# Minibinder designs against a Microcoleus cupin

The target was a cupin domain-containing protein from unclassified Microcoleus.

Target sequence: MTIVRGNNADKFEVPGVIVTKIAAPSTGASEVLMFHAELEPGALNPTHVHDHEEIVYCMAGTMKGTIGDREVELQAGDTMIVPPHVYHNLVNHGEEQLEVICAMPAGTQNWDDQNQRMSPPPWTL

Starting binder sequence: MSVEEFIEELLKEGPDSGKEFYRKVDRAFRELVGPDDPNAEEEKQLLWGLAILAYEVADAPPEEKEKALEKFVKAFKKAFEKLEELRRRR

Co-folded model of the target and the binder:
Amino acid sequence: MTIVRGNNADKFEVPGVIVTKIAAPSTGASEVLMFHAELEPGALNPTHVHDHEEIVYCMAGTMKGTIGDREVELQAGDTMIVPPHVYHNLVNHGEEQLEVICAMPAGTQNWDDQNQRMSPPPWTL
Amino acid sequence: MSVEEFIEELLKEGPDSGKEFYRKVDRAFRELVGPDDPNAEEEKQLLWGLAILAYEVADAPPEEKEKALEKFVKAFKKAFEKLEELRRRR
Repeated sequence: MTIVRGNNADKFEVPGVIVTKIAAPSTGASEVLMFHAELEPGALNPTHVHDHEEIVYCMAGTMKGTIGDREVELQAGDTMIVPPHVYHNLVNHGEEQLEVICAMPAGTQNWDDQNQRMSPPPWTL
Repeated sequence: MSVEEFIEELLKEGPDSGKEFYRKVDRAFRELVGPDDPNAEEEKQLLWGLAILAYEVADAPPEEKEKALEKFVKAFKKAFEKLEELRRRR
């Protein structure tokens, strides 16, 4: 049970990005987490991998990225489905703000591009 | 000033919140190494990793603070070395 009010949502700042926690274990979600990210032009999410599927929905703007060894481009309304254990990244190569909504299983773990275990991002906790 | 001395200065006040500590780290990192626009995306990637660790340090419970801090210090030194390498290429 729980209603999470958007006015009270935790926000986090990383380089060029504002992340809003939509739903996570700390807000009462036990199986699925969700967050919103606003990326300035030129901002990025570095190459990484996780042990579960991630859904990335492009709400506004445009993005470029890679999934495995393929390059992809998304515009508003497009969705990227990242399989487990597949390296991926995204970059806002546009001139306008990029907005995405991401979802994945709660407890998903991450590794960087050197296959080193990463600390969980605070918006997933 | 050495990177170690810089880290000591950064940590004197202790973390306030994750957001505040991240901003201190960002400011300190840029002051230590100066501005750089030829490698801006690579610098963002390095700071991205430091940002996650900064939140971990600030939010760690007391019994985990030392371990989180050791991880952060190690990562900061590594990021600083990589940044110096990148700047030698410009």

All structures and binding outcomes here were computational predictions, and none was measured.

## 1. R23Q+K44R+L53K

In the starting binder, the first parent, Arg23 formed a salt bridge with target Glu13, Lys44 hydrogen-bonded to the backbone of target Gly42, and Leu53 grazed target Ser119. The three mutations were predicted to weaken binding and were dropped.

Binder Arg44 kept the backbone bond and added packing against target Gly42 and Leu44. Binder Lys53 gained a hydrogen bond to target Ser119, while binder Lys71 lost its own. Gln23 hardly reached target Glu13, so the missing salt bridge may have outweighed the gains.

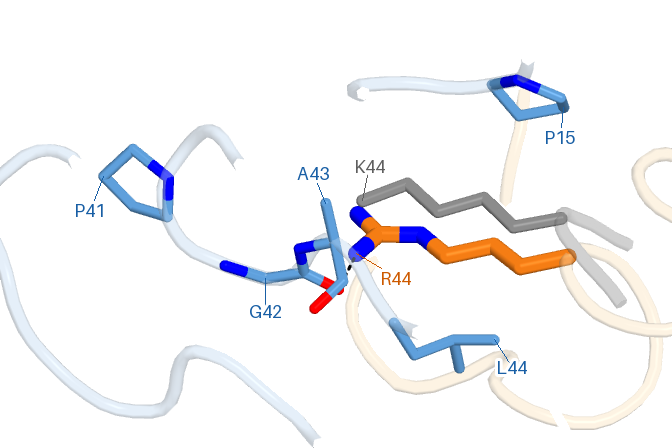
K44R near target Gly42 and Leu44, with the old side chain in gray, the new one in orange and target residues in blue. Here and below, any dashes link polar atoms that lie close in one sampled model; the text counts only contacts that most of the models share.

## 2. S2N+W48F

Binder Ser2 lay in a loop with no lasting target contact. Trp48, on helix 3, sat among target Val14, Pro15, Pro46 and Trp123 and hydrogen-bonded to the backbone of target Leu44. Predicted affinity rose, and this design became the parent.

Phe48 kept all those nonpolar partners without the hydrogen bond, and Asn2 stayed off the interface. The smaller ring probably suited this hydrophobic patch better, although the mutations were not tested separately.

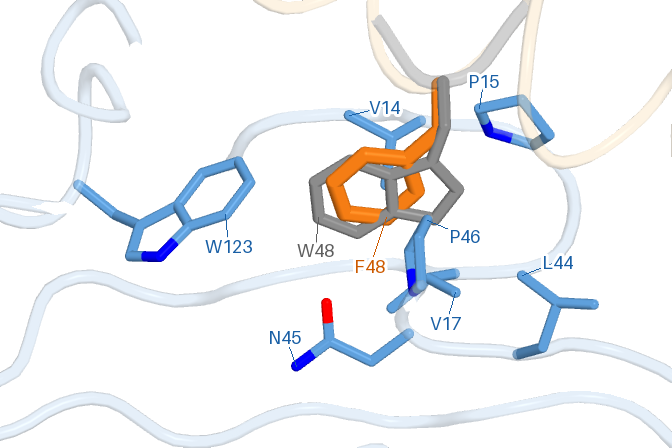
W48F among target Val14, Pro15, Pro46 and Trp123.

## 3. Y22K+E41L

Tyr22, on binder helix 2, lay across target Glu13, Val14 and Pro15, while binder Glu41 rested on target Leu44. The modelled interaction got weaker, so the parent was kept.

Leu41 still met target Leu44, but Lys22 replaced the ring's packing with a hydrogen bond to the backbone of target Glu13. Binder Arg23 also lost its salt bridge, and Phe48 its contact with target Pro15, suggesting that the ring had helped seat other interface residues.

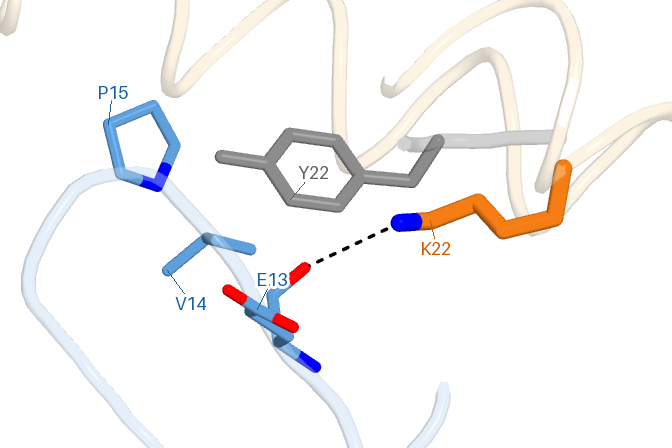
Y22K beside target Glu13, Val14 and Pro15.

## 4. L47D+A51F+I52V

Along binder helix 3, Leu47 touched target Pro15, Ala51 touched target Val14, and Ile52 met target Ser119, Pro121 and Trp123. This design was expected to be a much weaker binder and was discarded.

No reliable bound arrangement emerged, so the new contacts could not be read. A charge against proline, a bulky ring in an alanine's space and a shortened side chain at position 52 could each have spoiled the fit.

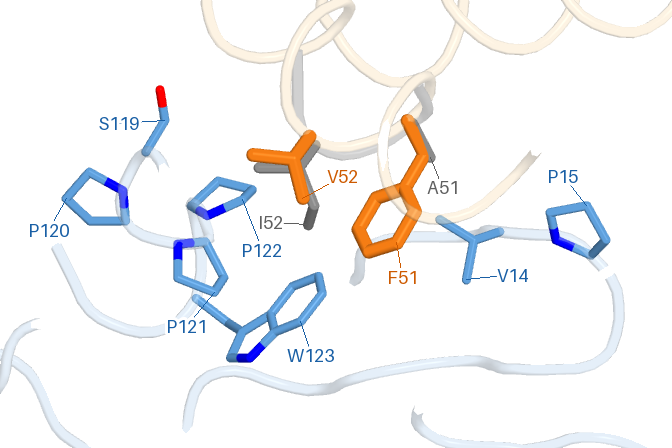
I52V and A51F with target Val14, Pro121 and Trp123.

## 5. Q45E+F48L+E56K

Binder Gln45 leaned on target Leu44 and Pro46, Phe48 filled the hydrophobic patch, and Glu56 hydrogen-bonded to target Ser119. Predicted affinity fell sharply, and the parent stood.

The binder could not be placed with confidence. Losing the central aromatic ring or reversing the charge at position 56 might have been responsible, but the combination left this open.

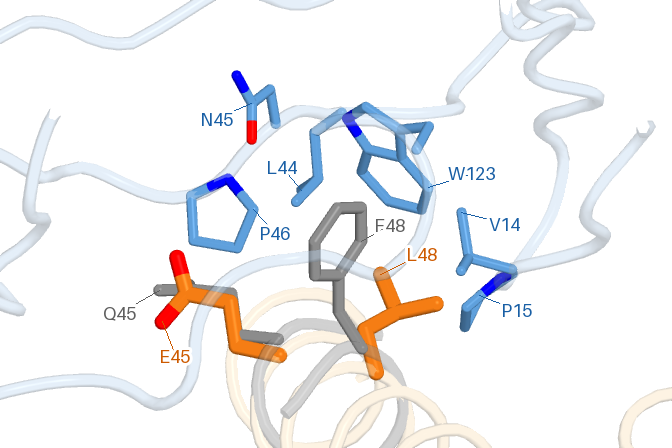
F48L and Q45E laid onto the parent's pose, near target Leu44, Pro46 and Trp123.

## 6. E43Q+K44T+Q45E+G49F

Binder Glu43 and Gly49 had no regular target partners. Lys44 bonded to the backbone of target Gly42 and touched target Leu44, while Gln45 met target Leu44 and Pro46. Together the mutations were predicted to strengthen binding, and all four entered the parent.

Phe49 now reached target Pro46, Asp112 and Met118, and binder Phe48 picked up target Asn45. Thr44 gave up the backbone bond but kept its packing, Glu45 kept glutamine's partners, and Gln43 remained uninvolved. Filling the space beside a glycine with a ring was the likeliest benefit, though no design isolated it. Q45E was evidently tolerable here, making it a less likely culprit in design 5.

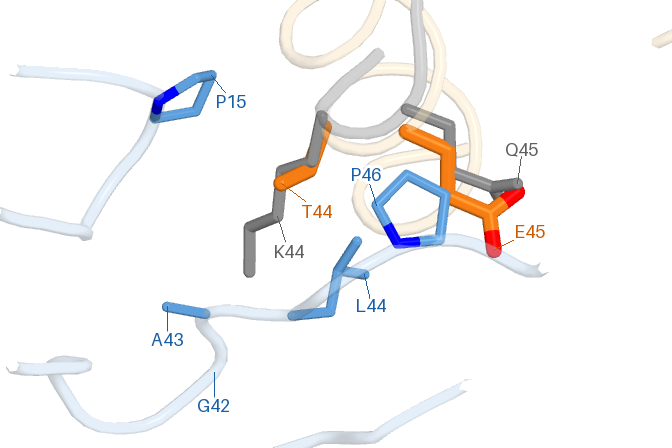
K44T and Q45E beside target Gly42, Leu44 and Pro46.

## 7. F6Y+K19V+R87K

Binder Phe6 on helix 1 and Arg87 on helix 4 did not engage the target, and Lys19 on helix 2 only brushed target Lys11 and Glu13. The modelled interaction got stronger, making this the new parent.

Val19 made glancing contact with target Lys11, Phe12 and Glu13, while Tyr6 and Lys87 stayed outside the interface. The contacts did not explain the gain.

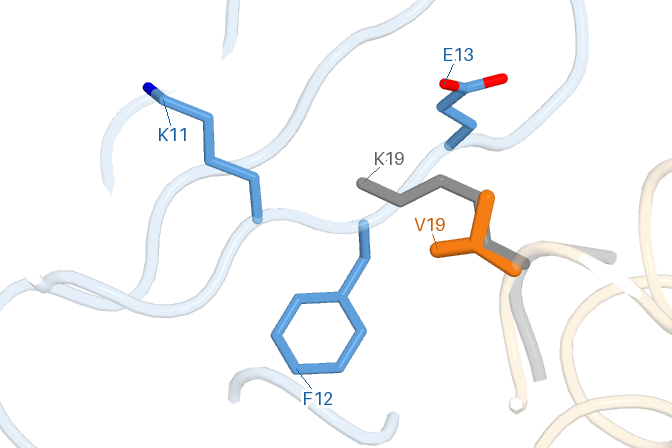
K19V near target Lys11, Phe12 and Glu13.

## 8. E41Y+A51L+I52N

In the parent, Glu41 touched target Leu44, Ala51 faced target Val14, and Ile52 lay against target Ser119, Pro121 and Trp123. The set was predicted to be very harmful and was not retained.

The resulting complex was too uncertain to interpret. As in design 4, position 51 had grown while position 52 lost nonpolar surface, so crowding, poorer hydrophobic packing or both were plausible causes.

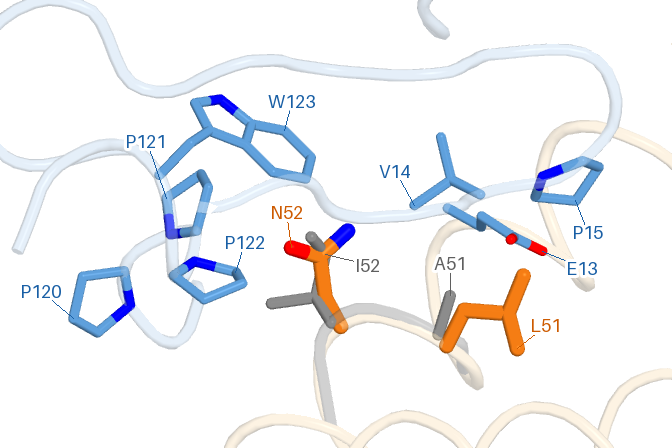
I52N and A51L laid onto the parent's pose, with target Val14, Pro121 and Trp123.

## 9. L47F+F48E+E56L

Binder Leu47 rested on target Pro15, Phe48 contacted target Val14, Pro15, Asn45, Pro46 and Trp123, and Glu56 bonded to target Ser119. These mutations were predicted to weaken binding greatly, leaving the parent in place.

No dependable binding mode was found. Glu48 was a natural suspect, since stripping water from a carboxylate to bury it among nonpolar groups is costly, but the other mutations may have contributed.

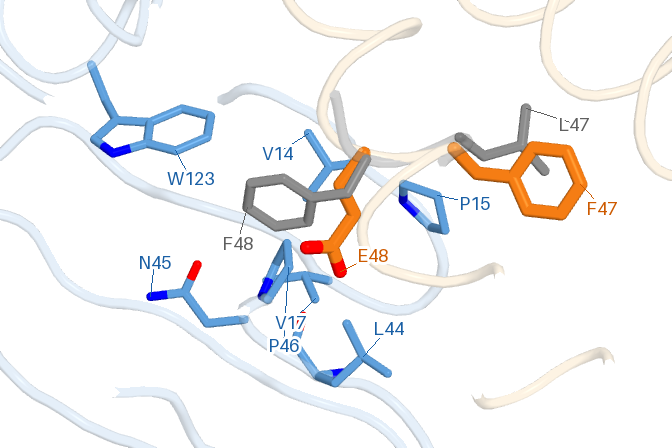
F48E and L47F laid onto the parent's pose, near target Val14, Pro15 and Trp123.

## 10. Y22R+R23V+L47M+I52F

Binder Tyr22 covered target Glu13 through Pro15, Arg23 paired with target Glu13, Leu47 touched target Pro15, and Ile52 met target Ser119, Pro121 and Trp123. Predicted affinity fell steeply, and none of the mutations was kept.

The binder's position on the target was unresolved. Removing both the ring at 22 and the salt-bridging side chain at 23 may have loosened helix 2's hold, and Phe52 may have been too bulky.

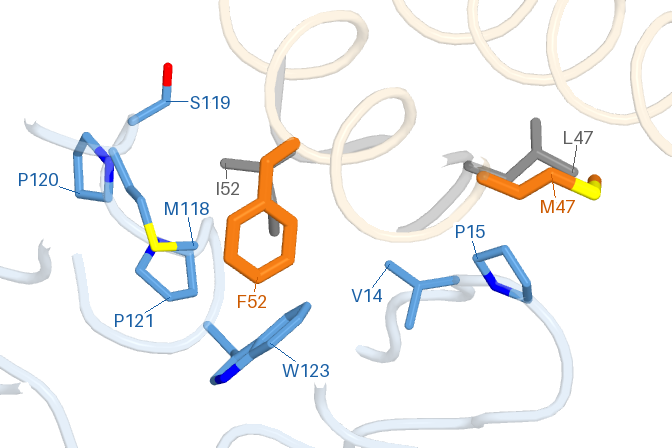
I52F and L47M with target Pro15, Ser119, Pro121 and Trp123.

## 11. Y22F+A28L+F48W

Binder Tyr22 lay along target Glu13, Val14 and Pro15, Ala28 had no persistent target partner, and Phe48 occupied the central patch. The modelled interaction got much weaker, and the parent was retained.

Phe22 preserved tyrosine's contacts, and Leu28 made none. Trp48 gained target Met118 but lost target Asn45, and binder Tyr55 lost its packing against target Glu13. Taken with design 2, this suggested that the larger indole fitted less well, although effects from the other mutations could not be excluded.

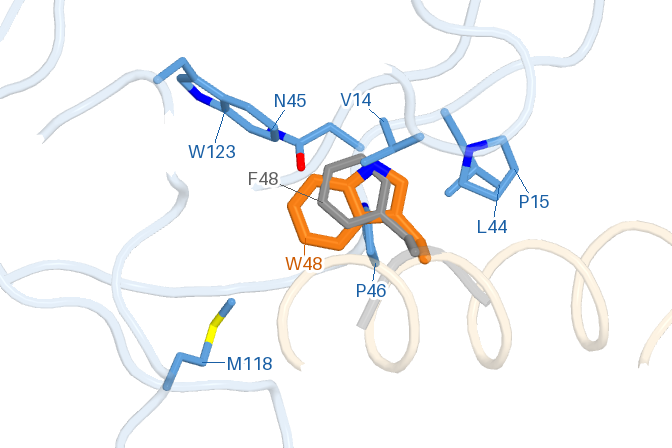
F48W among target Val14, Asn45, Met118 and Trp123.

## 12. E45L+F48Y+I52L+E56K

Binder Glu45 touched target Leu44 and Pro46, and Phe48 sat in the central patch. Ile52 met target Ser119, Pro121 and Trp123, and Glu56 bonded to that same serine. The design was expected to be a far weaker binder and was set aside.

Leu45 kept both partners. Tyr48 hydrogen-bonded to target Asn45 but left target Trp123, and Leu52 held only target Pro121. Neither binder Lys56 nor Lys71 bonded to target Ser119. This broad retreat from the target's Ser119 to Trp123 segment probably accounted for the loss.

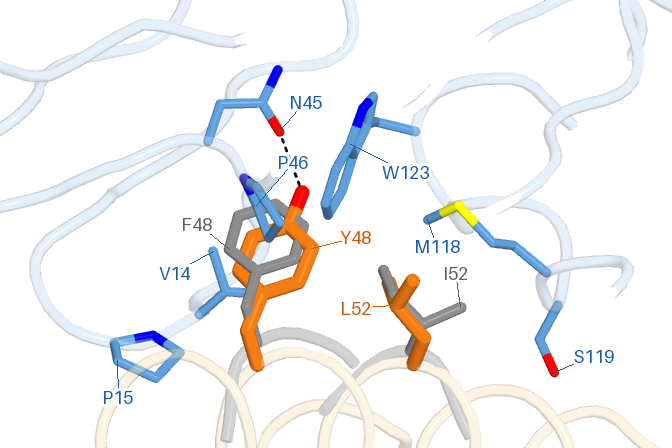
F48Y and I52L near target Asn45, Ser119 and Trp123.

## 13. E45D+F49K

The parent's Glu45 lay against target Leu44 and Pro46, and its Phe49 against target Pro46, Asp112 and Met118. The pair was predicted to be harmful and was not carried forward.

Lys49 formed salt bridges with target Asp112 and Asp113 but gave up the proline and methionine. The shorter Asp45 lost target Leu44 and sat near the like charge of target Asp113, while binder Phe48 lost target Asn45. The new ion pairs apparently could not repay the lost packing and added repulsion.

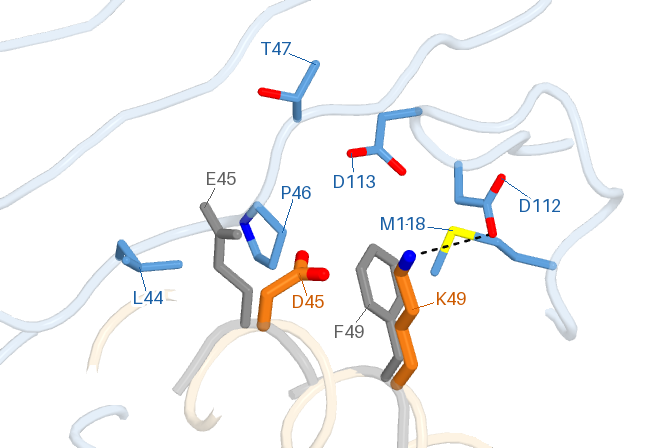
F49K and E45D with target Pro46, Asp112, Asp113 and Met118.

## 14. E41D+L47F+A51S

Binder Glu41, Leu47 and Ala51 touched target Leu44, Pro15 and Val14, respectively. Predicted affinity fell a long way, so the parent was unchanged.

Phe47 and Ser51 kept their partners, but Asp41 no longer reached the target. Binder Tyr22 lost target Pro15, and binder Phe48 lost target Asn45. A larger residue at 47 may have displaced its neighbours, and a hydroxyl may have been poorly matched to valine, but no single cause stood out.

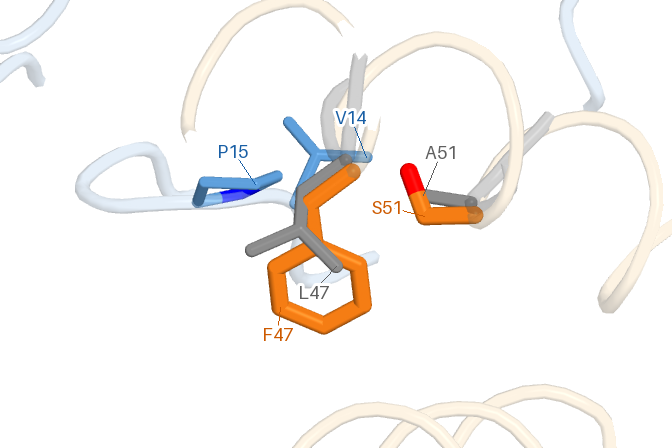
A51S and L47F beside target Val14 and Pro15.

## 15. Q43K+T44K+F48W+K77R

Binder Gln43 and Lys77 lay outside the interface, Thr44 touched target Leu44, and Phe48 held the central patch. The combination was predicted to weaken binding markedly and was dropped.

Lys44 restored the backbone bond to target Gly42, while Lys43 and Arg77 found no target partners. Trp48 again exchanged target Asn45 for Met118. A second large loss with different accompanying mutations strengthened the inference that position 48 preferred phenylalanine to tryptophan.

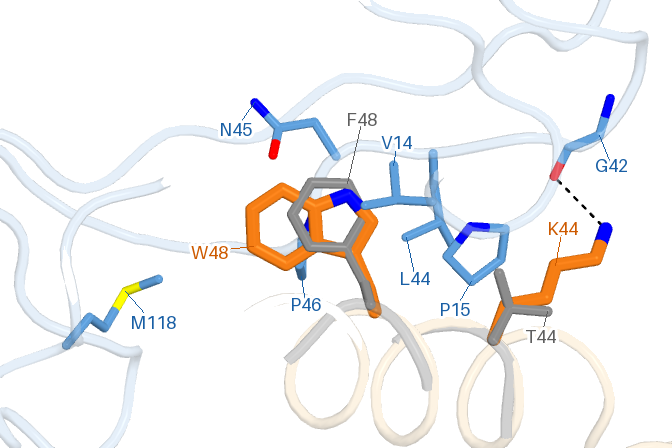
F48W and T44K near target Gly42, Asn45, Pro46 and Met118.

## 16. D26N+F49R+Y55W+E56Q

Binder Asp26 had no consistent contact, Phe49 met target Pro46, Asp112 and Met118, and Glu56 bonded to target Ser119. Binder Tyr55 nestled against target Phe12, Glu13 and Pro122 and hydrogen-bonded to that glutamate's backbone. The modelled interaction got far weaker, and the parent stayed.

No trustworthy pose was obtained. Losing the Phe49 ring or the Tyr55 hydroxyl could have mattered, but their effects could not be separated.

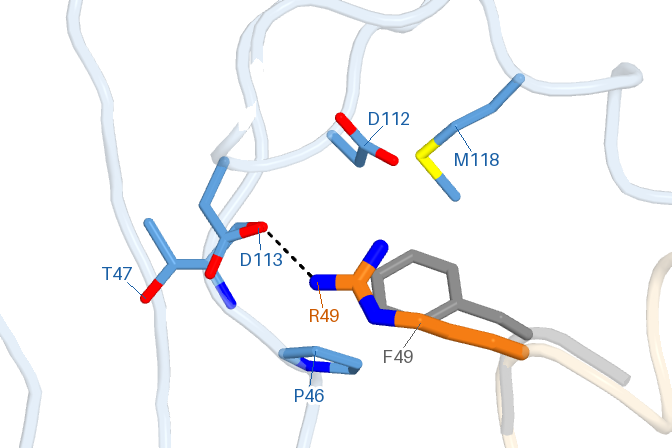
F49R beside target Pro46, Asp112, Asp113 and Met118.

## 17. F49D+I52Q

Binder Phe49 covered target Pro46, Asp112 and Met118, and Ile52 covered target Ser119, Pro121 and Trp123. Replacing both was predicted to be severely harmful, and neither mutation was adopted.

The bound geometry was uncertain. Two hydrophobic side chains had become polar, and Asp49 would probably have been repelled by target Asp112 and Asp113.

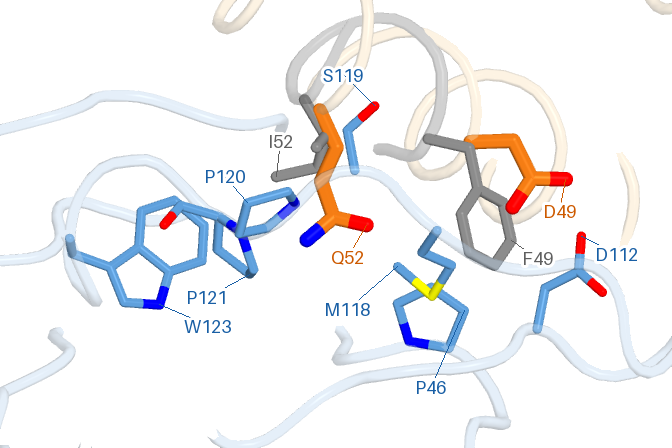
I52Q and F49D laid onto the parent's pose, with target Asp112, Met118, Pro121 and Trp123.

## 18. E13D+D37E

The binder's own Glu13, on helix 1, and its loop residue Asp37 made no sustained contact with the target. Predicted affinity was essentially unchanged, and the parent was kept.

Neither replacement engaged the target, as might be expected of charge-preserving swaps outside the interface.

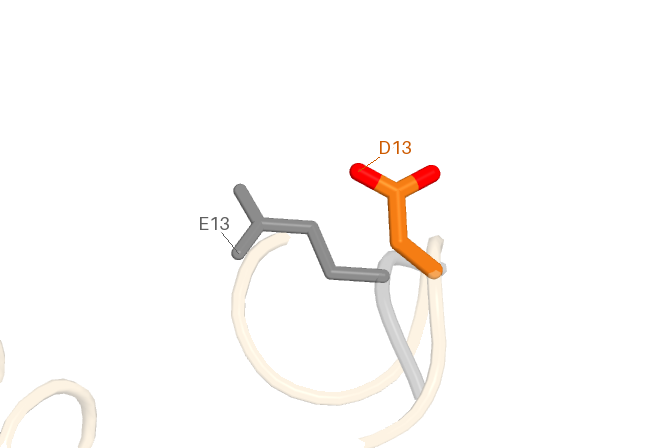
The binder's E13D mutation, with no target residue close enough to draw.

## 19. E45Y+L53Q

Binder Glu45 rested on target Leu44 and Pro46, and Leu53 skimmed target Ser119. This design was expected to be a weaker binder and did not replace the parent.

Tyr45 kept target Pro46 and both touched and hydrogen-bonded to target Asp113, but it left target Leu44. Gln53 remained marginal, and binder Glu56 added packing against target Ser119. As in design 13, losing the leucine contact may have cost more than new polar contacts returned.

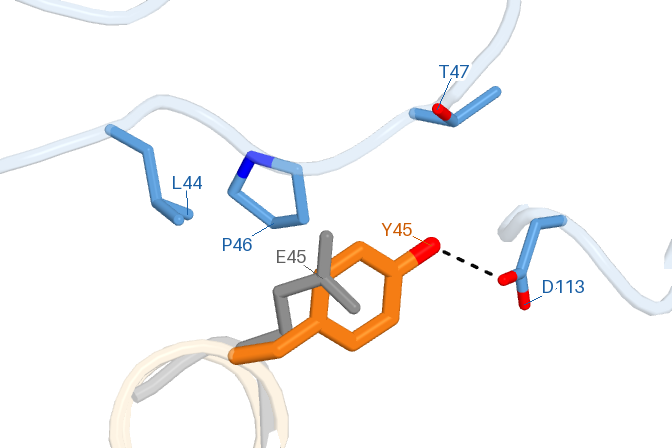
E45Y near target Leu44, Pro46 and Asp113.

## The best design

Design 7 was the best overall and was expected to be a far stronger binder than the start, with a confidently modelled interface. It carried S2N+F6Y+K19V+E43Q+K44T+Q45E+W48F+G49F+R87K.

Final binder sequence: MNVEEYIEELLKEGPDSGVEFYRKVDRAFRELVGPDDPNAEEQTELLFFLAILAYEVADAPPEEKEKALEKFVKAFKKAFEKLEELKRRR

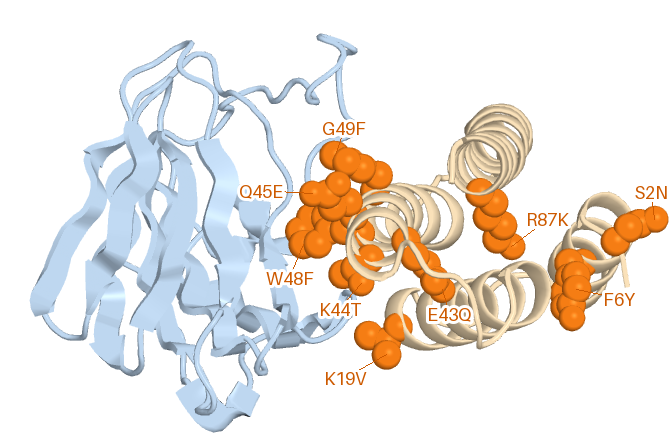
The whole final complex, with the target in pale blue, the binder in pale orange and side chains that differ from the start as orange spheres.

## What the predictions favored

The predictions favored a closely fitted hydrophobic face on binder helix 3, though every preference was inferred from grouped mutations. Phenylalanine at 48 suited the patch formed by target Val14, Pro15, Pro46 and Trp123, and another at 49 extended coverage to target Asp112 and Met118. Around them, the best choices were leucine at 47 against target Pro15, a small alanine at 51 against target Val14, and isoleucine at 52 against target Pro121 and Trp123.

At the rim, the favored binder kept Tyr22 and Tyr55 along the target's Phe12 to Pro15 stretch and a positive Arg23 opposite target Glu13. Binder Glu41, Thr44 and Glu45 stayed in contact with target Leu44, while binder Glu56 and Lys71 supplied hydrogen bonds to target Ser119.

The predictions argued against designs with tryptophan or other tested replacements for Phe48, a charge at 49, a larger side chain at 51, or substitutions at 22, 47, 52 and 56. New hydrogen bonds and salt bridges did not raise predicted affinity when existing nonpolar packing was lost alongside them.